Scientist: The target is a lipocalin-like domain-containing protein from Maribacter, possibly just one domain of it, and the binder is a 66-residue minibinder.

Target sequence: MKKPFNLLLLAVLAIFQLSCSNDDDNNEASLNSKSVTDCGELTVSPTGVQVCMTGAEFALPNETITYAAEYNSNLARFTWTIISGDMEIINIEYSATDGISKSIATVKFNPDFNGNGVIKMLAKDSKGSGVFKHEVALEKTN

Starting binder: NDEYEFYYKDEDYEVEIEIEEKNGIYIIKKKIIDKKTGEEYEFYYKEKKKGNQPPKFLSNPSDLLQ

Co-folded model of the target and the binder:
């Protein structure tokens, strides 16, 4: 009998992915000039999909930077993954308004960050998907 | 050197697009299947990047095939 504990652990993980958020965390964080909160103007359409992702291509150790993705469906699901580089996702926000889904990932670049960063974003719904692999290099300090 | 992959399907079309960004140039591969005719279209081309906007996936197949 493996244990209601395993089911509880799965529920906690799901809650962390979905319920850690409030969509207003950005009022005081993420004012770094490298941070973004949208990536373009998408159009709602009965056919086809539109998806975007954008953000800084360079970072320093100890920075906190936001990255944005959008999808022209209310029902899109976003998955953010660090593929490489000494950095972590510390928050993910999701919202959907007027046929557009939006996700904002907050990335903390660790003290040992030395470039070679790759952030992957997958956005999908029942009709389509988009994958963005975004490189982040170490910013040169003159 | 970002990479982008896009996929779309409906009752009429299936679309797959792969884009690689190298040195300010996009290398683009598109595959479109017209499900009503069974025809398959493949495109490969390069575009110079204009500005810093990332590619936006626009998958209206009738526009892609005009």
């Amino acid at each position: 009998m493996k244990k209601p504990f395993n089911l509880l652990l799965l529920a906690v993980l799901a809650i962390f992915q979905l319920s850690c958020s409030n969509d207003d965390d950005n009022n005081e964080a993420s004012l770094n000039s490298k941070s973004v909160t949208d990536c373009g103007e998408l159009t709602v359409s009965p056919t086809g999909v539109q998806v975007c992702m954008t953000g800084a291509e360079f970072a320093l150790p100890n920075e906190t930077i936001t990255y944005a993705a959008e999808y022209n469906s209310n029902l899109a699901r976003f998955t953010w993954t660090i593929i490489s580089g000494d950095m972590e996702i510390i928050n993910i926000e999701y919202s959907a308004t007027d046929g557009i889904s939006k996700s904002i990932a907050t990335v903390k670049f660790n003290p040992d960050f030395n470039g070679n960063g790759v952030i992957k974003m997958l956005a999908k719904d029942s009709k389509g998907s988009g994958v963005f692999k975004h490189e982040v290099a170490l910013e040169k300090t003159n | 050197n970002d990479e982008y992959e896009f996929y779309y399907k409906d009752e009429d079309y299936e679309v797959e697009i792969e884009i690689e960004e190298k040195n300010g140039i996009y290398i683009i591969k598109k595959k479109i299947i017209d499900k009503k005719t069974g025809e398959e279209y493949e495109f490969y081309y390069k575009e110079k990047k204009k500005g810093n906007q990332p590619p936006k996936f626009l998958s209206n197949p009738s526009d892609l095939l005009q």

Where do they meet?

Colleague: Mainly along two target strands, Val49 to Thr54 and Gly128 to Glu135, plus nearby loops. The binder's first strand pairs backbone to backbone with the latter, and its fifth strand with the former. Every structure and outcome here is computed, with no binding measured.

Scientist: The first variant changes binder Asp2 to Asn, Glu5 to Ser and Phe6 to Leu. Asp2 touches target Lys133 and hydrogen-bonds to His134 and the Glu135 backbone, Glu5 pairs with Val131, and Phe6 rests on Val51, Gly130 and Phe132. Would it bind more weakly or more strongly?

Colleague: More strongly, the prediction says, so it becomes the parent, the design we build on. Asn2 keeps the Glu135 bond and adds one to target Glu57, which also forms a salt bridge with binder Lys49. Ser5 keeps the pairing, while Leu6 makes only light contact. Shedding negative charge near target glutamates may help, but no single mutation can take the credit.

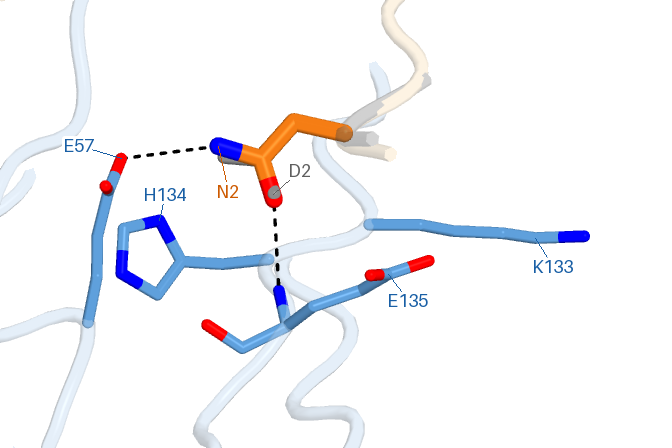
Asp2 to Asn near target Glu57, His134 and Glu135, with the old side chain gray, the new one orange and target residues blue. Throughout, dashed lines are the polar contacts of just the one model drawn; the text goes by what most predictions agree on, which may be fewer bonds.

Scientist: Sort Asn2 to Gln, at that link to target Glu57 and Glu135: stronger, weaker or no change?

Colleague: Predicted weaker. Gln2 bonds to target His134 instead, and binder Asn1 loses Glu135 as well. The extra methylene probably puts the amide out of position.

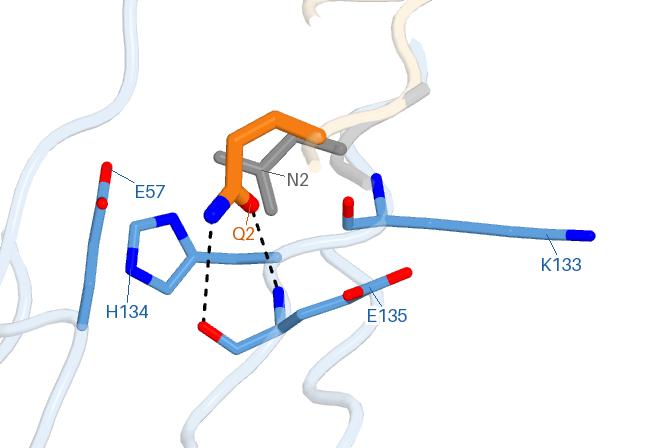
Asn2 to Gln beside target Glu57, His134 and Glu135.

Scientist: Binder Phe57 pairs with target Val51 and leans against Phe132. Which way does binding move with Phe57 to Tyr?

Colleague: Downward, in the model. Tyr57 lies against target Gln50, and both earlier contacts go. The added hydroxyl may be hard to accommodate in that hydrophobic spot.

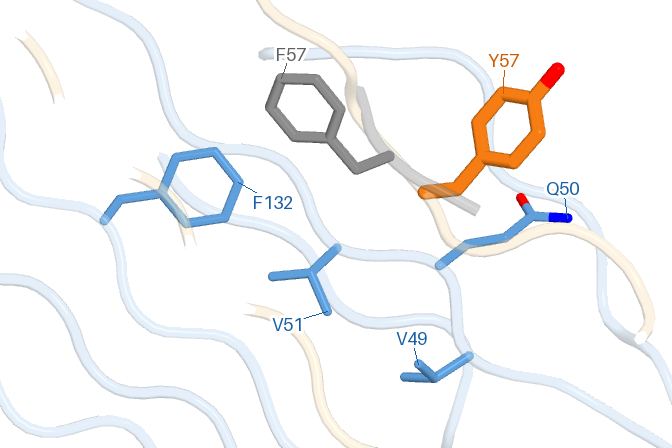
Phe57 to Tyr among target Val49, Gln50, Val51 and Phe132.

Scientist: Binder Tyr8 covers target Thr47, Gly48, Val49 and Lys127, and bonds to the Gly48 backbone. Does Tyr8 to Asp make a weaker or stronger partner?

Colleague: Weaker, it appears from the prediction. Asp8 finds no lasting contact, and the binder docks differently. A short, charged side chain presumably cannot replace the ring's broad surface.

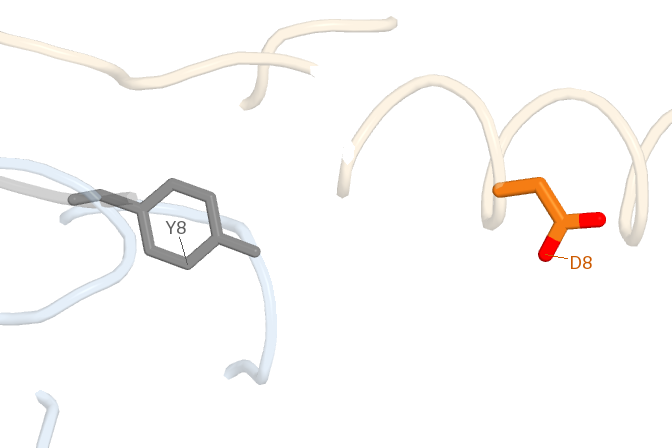
Tyr8 to Asp, with the parent overlaid on the variant's pose and no target residue near enough to draw.

Scientist: Binder Ser59 hydrogen-bonds to the backbone of target Val49. What's the outcome of Ser59 to Phe?

Colleague: A predicted improvement, and this is the new parent. Phe59 keeps the backbone pairing, and binder Pro55 now pairs with target Met53, though Asn2 lets go of Glu57. The ring has no clear target contact, so the benefit may be indirect, perhaps through steadying the strand.

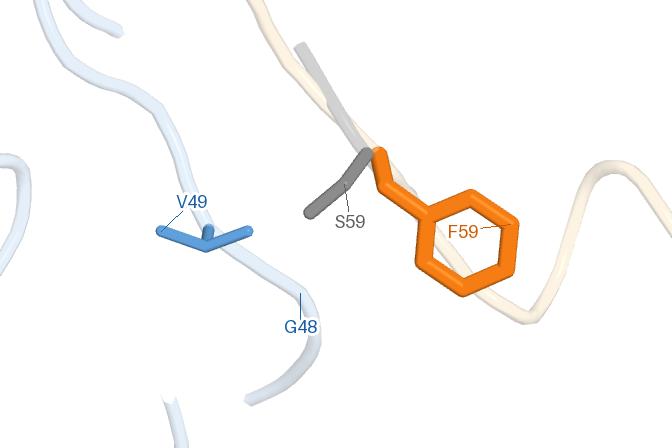
Ser59 to Phe next to target Gly48 and Val49.

Scientist: Besides that Met53 pairing, binder Pro55 touches target Phe132. Would Pro55 to Arg weaken or strengthen binding?

Colleague: Probably neither; the predictions are roughly equal, so the parent stays. Arg55 keeps both contacts and adds a salt bridge to target Glu57. Its reward may be offset by the cost of ordering a long side chain and removing its water.

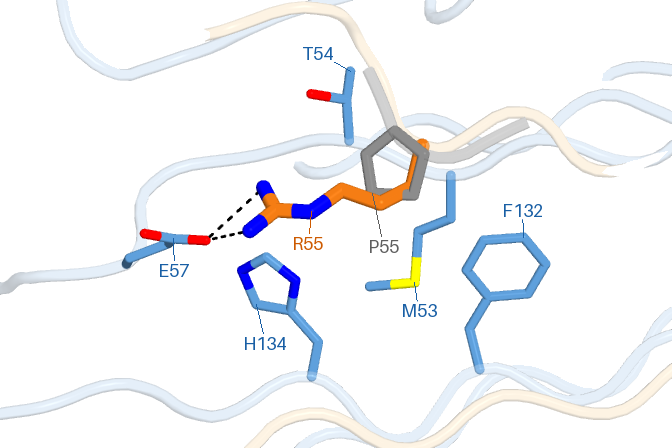
Pro55 to Arg near target Met53, Glu57 and Phe132.

Scientist: Where would you put Phe59 to Met, at the binder's pairing with target Val49: stronger, weaker or unchanged?

Colleague: Unchanged, as computed, so we keep Phe. Met59 holds the pairing and adds side-chain contact with Val49, while binder Leu6 loses target Val51 and binder Pro61 loses Thr47. Either large hydrophobic residue seems to serve.

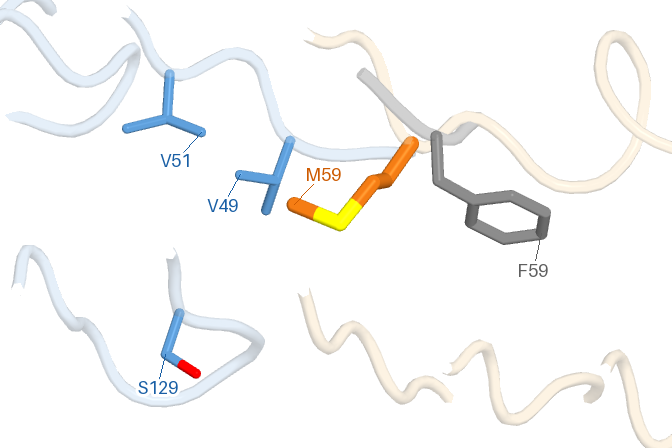
Phe59 to Met near target Val49, Val51 and Ser129.

Scientist: Binder Asn2 still bonds to the target's Glu135 backbone. In what direction, if any, does Asn2 to Phe take binding?

Colleague: Steeply downward, by prediction. The complex can no longer be placed reliably, so its contacts can't be read. A bulky ring with no hydrogen-bonding group probably suits this polar spot poorly.

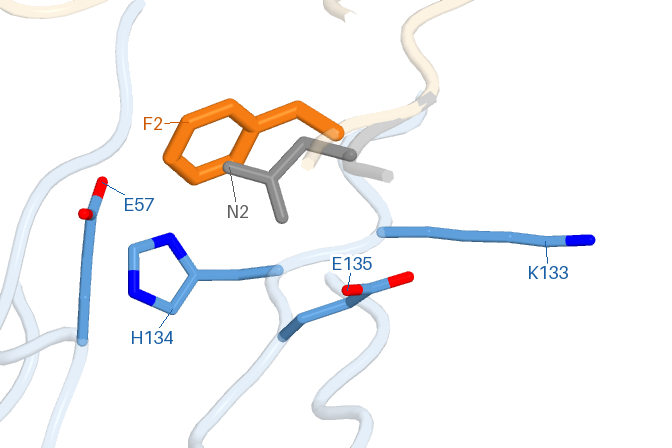
Asn2 to Phe, overlaid on the parent's pose beside target Glu57, His134 and Glu135.

Scientist: Binder Pro54 sits in a loop against target Cys39 and Thr54. Is the Pro54 to Ser variant a weaker or stronger partner?

Colleague: It is expected to be weaker, even though Ser54 hydrogen-bonds to Thr54 and the Cys39 backbone. Proline's rigidity and nonpolar contact may be worth more than bonds that water could also supply.

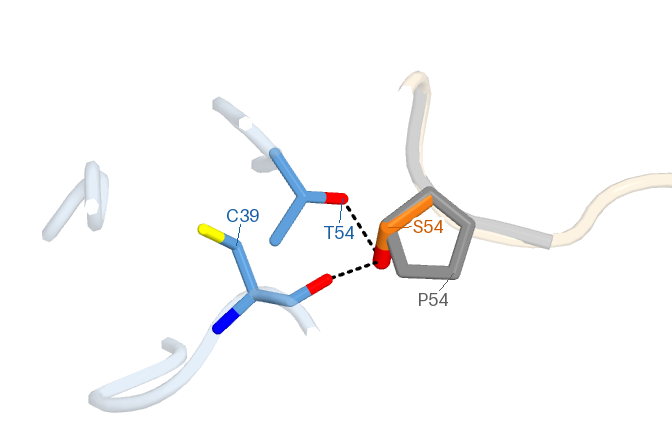
Pro54 to Ser beside target Cys39 and Thr54.

Scientist: Binder Lys9 pairs through its backbone with target Lys127. What comes of Lys9 to Tyr?

Colleague: A reduction in predicted binding. Tyr9 keeps the pairing, lies along Lys127 and bonds to the target's Ser126 backbone. Those added contacts don't explain the drop.

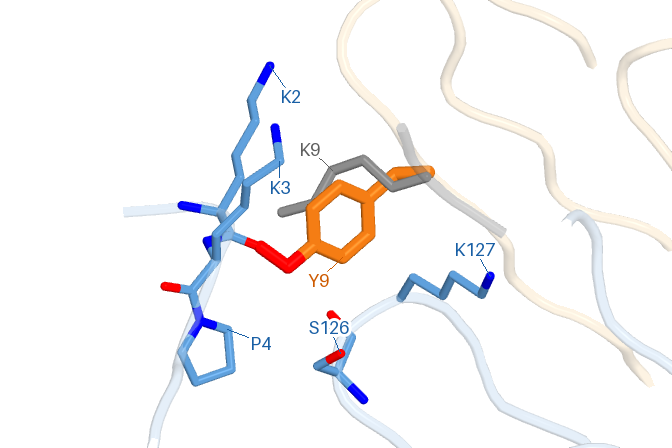
Lys9 to Tyr near target Ser126 and Lys127.

Scientist: Binder Lys56 touches target Leu42 and Cys52 and bonds to the Glu41 backbone. Would Lys56 to Glu bind less tightly or more?

Colleague: Most likely neither; it is modelled as about equal, and Lys stays. Glu56 retains Leu42 and Cys52 and trades the Glu41 bond for one to target Gln50. The side chain's carbon stem may matter more than its charge.

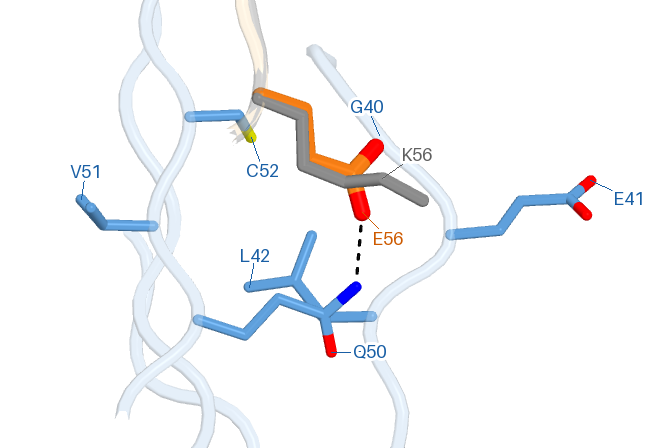
Lys56 to Glu among target Glu41, Leu42, Gln50 and Cys52.

Scientist: Binder Leu58 lies against target Gln50. Is Leu58 to Ser a gain, a loss or no change?

Colleague: A predicted gain, making it the parent. Ser58 still touches Gln50, binder Lys56 now reaches it too, and binder Asn60 hydrogen-bonds to target Ser45 and Thr47. The smaller side chain plausibly lets its neighbours settle closer.

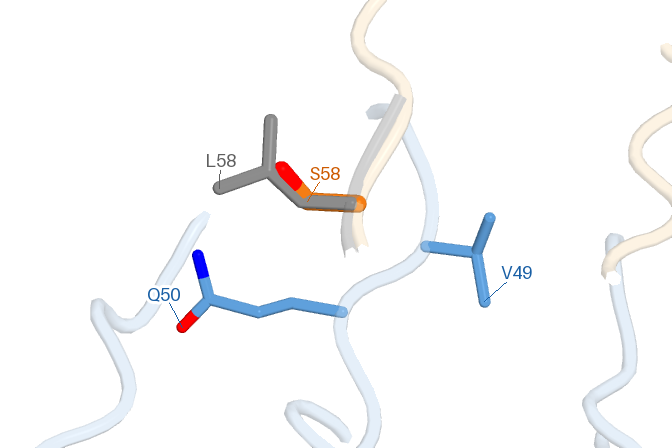
Leu58 to Ser beside target Val49 and Gln50.

Scientist: Binder Pro61, in the helix just beyond, rests on target Thr47. Which way does Pro61 to Leu push binding?

Colleague: Downward, according to the model. Leu61 adds a backbone bond to Thr47, but binder Asn60 loses its bond to that residue's backbone and Leu6 loses target Val49. Proline may hold this junction in a useful shape.

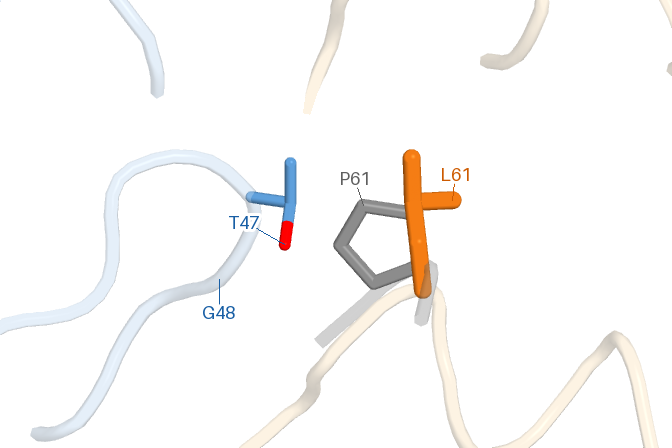
Pro61 to Leu next to target Thr47 and Gly48.

Scientist: Now combine Asn2 to Met, Leu6 to Asn and Pro55 to Ala. In the parent, Asn2 bonds to target Glu135, Leu6 touches Val49 and Val51, and Pro55 meets Met53 and Phe132. A weaker or stronger partner?

Colleague: Far weaker, the prediction suggests. Ala55 keeps its contacts, but Met2 and Asn6 only graze the target, and the Glu135 bonds vanish. Losing a polar anchor and putting an amide beside valines could both hurt, though the effects can't be separated.

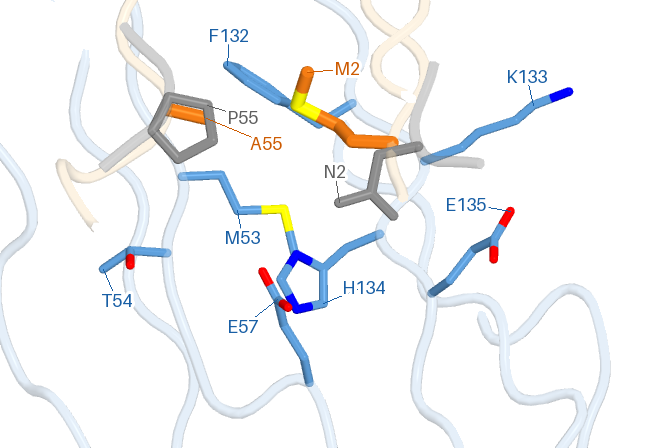
Pro55 to Ala and Asn2 to Met near target Met53, Phe132, Lys133 and Glu135.

Scientist: What results from Asn2 to Thr alone, at the binder's bond to the Glu135 backbone?

Colleague: A large predicted reduction. Thr2 merely brushes target Lys133, His134 and Glu135, and a new salt bridge from binder Glu3 to Lys133 doesn't make up for it. With Gln also falling short, Asn's particular reach and shape seem to matter beyond polarity.

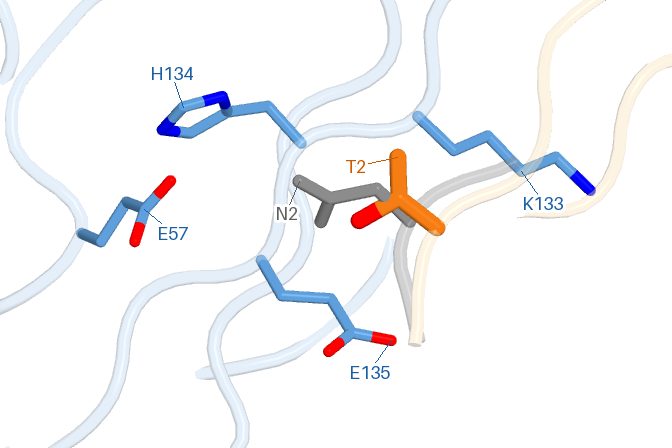
Asn2 to Thr beside target Lys133, His134 and Glu135.

Scientist: Take Tyr8 to His, Lys9 to Phe and Phe57 to Tyr together. Binder Tyr8 covers target Gly48, Val49 and Lys127, Lys9 pairs with Lys127, and Phe57 meets Val51 and Phe132. Weaker or stronger than the parent?

Colleague: Much weaker, most likely, and the model finds no dependable arrangement for the complex. Tyr57 was unfavorable alone in an earlier parent and may contribute, but both pairing strands change at once, so the cause is uncertain.

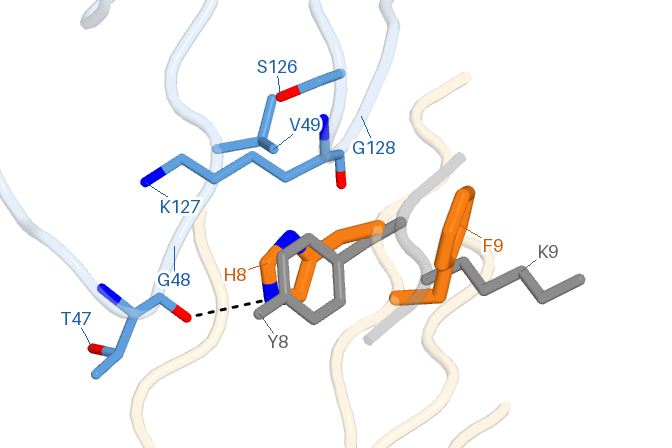
Tyr8 to His and Lys9 to Phe near target Gly48, Val49 and Lys127.

Scientist: Binder Tyr4 leans on target Phe132, binder Lys49 just skims Glu57, and Phe59 pairs with target Val49. How would you class Tyr4 to Arg with Lys49 to Ala and Phe59 to Leu?

Colleague: As a far weaker binder, by prediction. Arg4 still touches Phe132, Leu59 pairs with and touches Val49, and Ala49 has no persistent contact. Binder Pro55 loses Met53 and Phe132, and Leu6 loses Val49. The hydrophobic cluster may loosen, but no one mutation can be blamed.

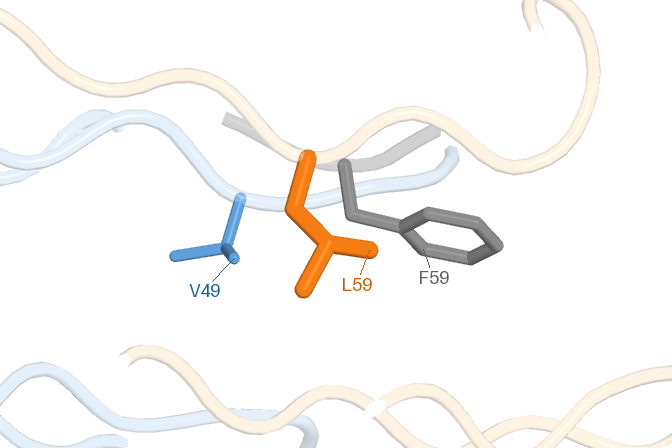
Phe59 to Leu beside target Val49.

Scientist: Binder Tyr7 pairs with target Ser129. Does Tyr7 to Met move binding up or down?

Colleague: Neither way in the model, so Tyr stays. Met7 makes the same backbone pairing. Strand side chains alternate faces, and this one probably points away from the surface that binder Leu6 and Tyr8 cover.

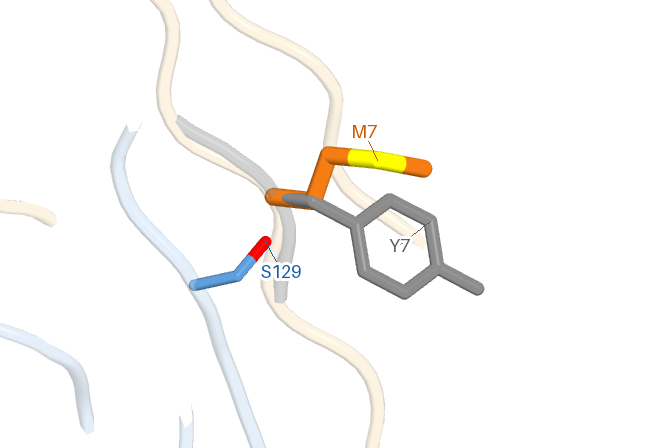
Tyr7 to Met next to target Ser129.

Scientist: Consider Ser5 to Glu, Leu6 to Phe and Phe59 to Asn. Binder Ser5 pairs with target Val131, Leu6 touches Val49 and Val51, and Phe59 pairs with Val49. Is that a weaker or stronger partner?

Colleague: Much weaker, as predicted. Both pairings survive and Phe6 regains its starting contacts with target Val51, Gly130 and Phe132, but the binder shifts. Its Pro55 loses Met53, Lys56 loses Gln50, and Asn60 loses Ser45. A bulkier position 6 or a polar position 59 could be responsible; neither is isolated here.

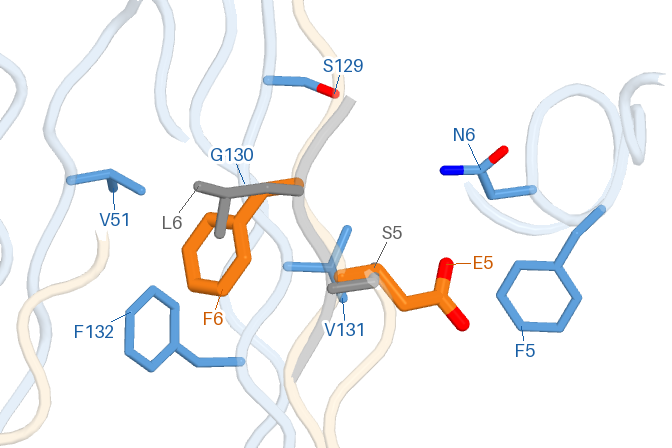
Leu6 to Phe and Ser5 to Glu near target Val51, Val131 and Phe132.

Scientist: Which design comes out best overall?

Colleague: The one carrying Asp2 to Asn, Glu5 to Ser, Phe6 to Leu, Leu58 to Ser and Phe59 in place of Ser. It is predicted to bind far better than the start, with a confidently modelled interface.

Its sequence is: NNEYSLYYKDEDYEVEIEIEEKNGIYIIKKKIIDKKTGEEYEFYYKEKKKGNQPPKFSFNPSDLLQ

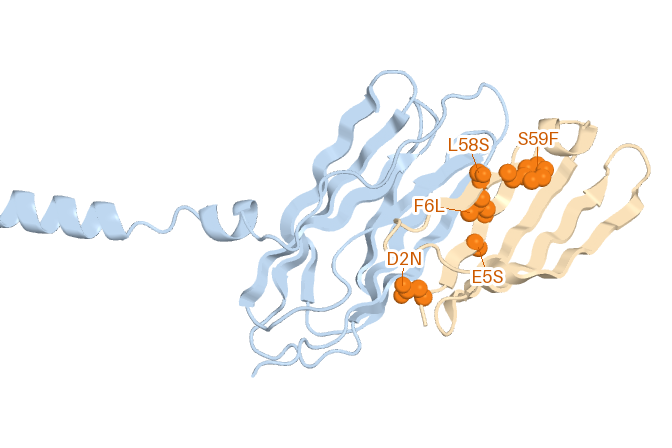
The final complex, with the target pale blue, the binder pale orange and side chains that differ from the start as orange spheres.

Scientist: So what does this target want from a binder?

Colleague: The predictions favor two paired strands: binder positions 3, 5, 7 and 9 along target Lys133 to Lys127, and 55, 57 and 59 along Met53 to Val49. Among the side chains, they favor Asn2 at the Glu135 backbone, Tyr8 over Gly48, Val49 and Lys127, and Phe57 against Phe132. Binder Tyr4 and Leu6 add hydrophobic contact, though neither is changed alone. Position 58 does better with small Ser than with Leu, position 59 with Phe or Met, and 54 and 61 with proline. Positions 7, 55 and 56 tolerate the single changes tried.

They argue against Gln, Thr or Phe at binder position 2, Asp at 8, and Tyr at 9 or 57. Avoid, too, giving up those prolines for extra hydrogen bonds: here, added contacts often bring no gain in predicted binding.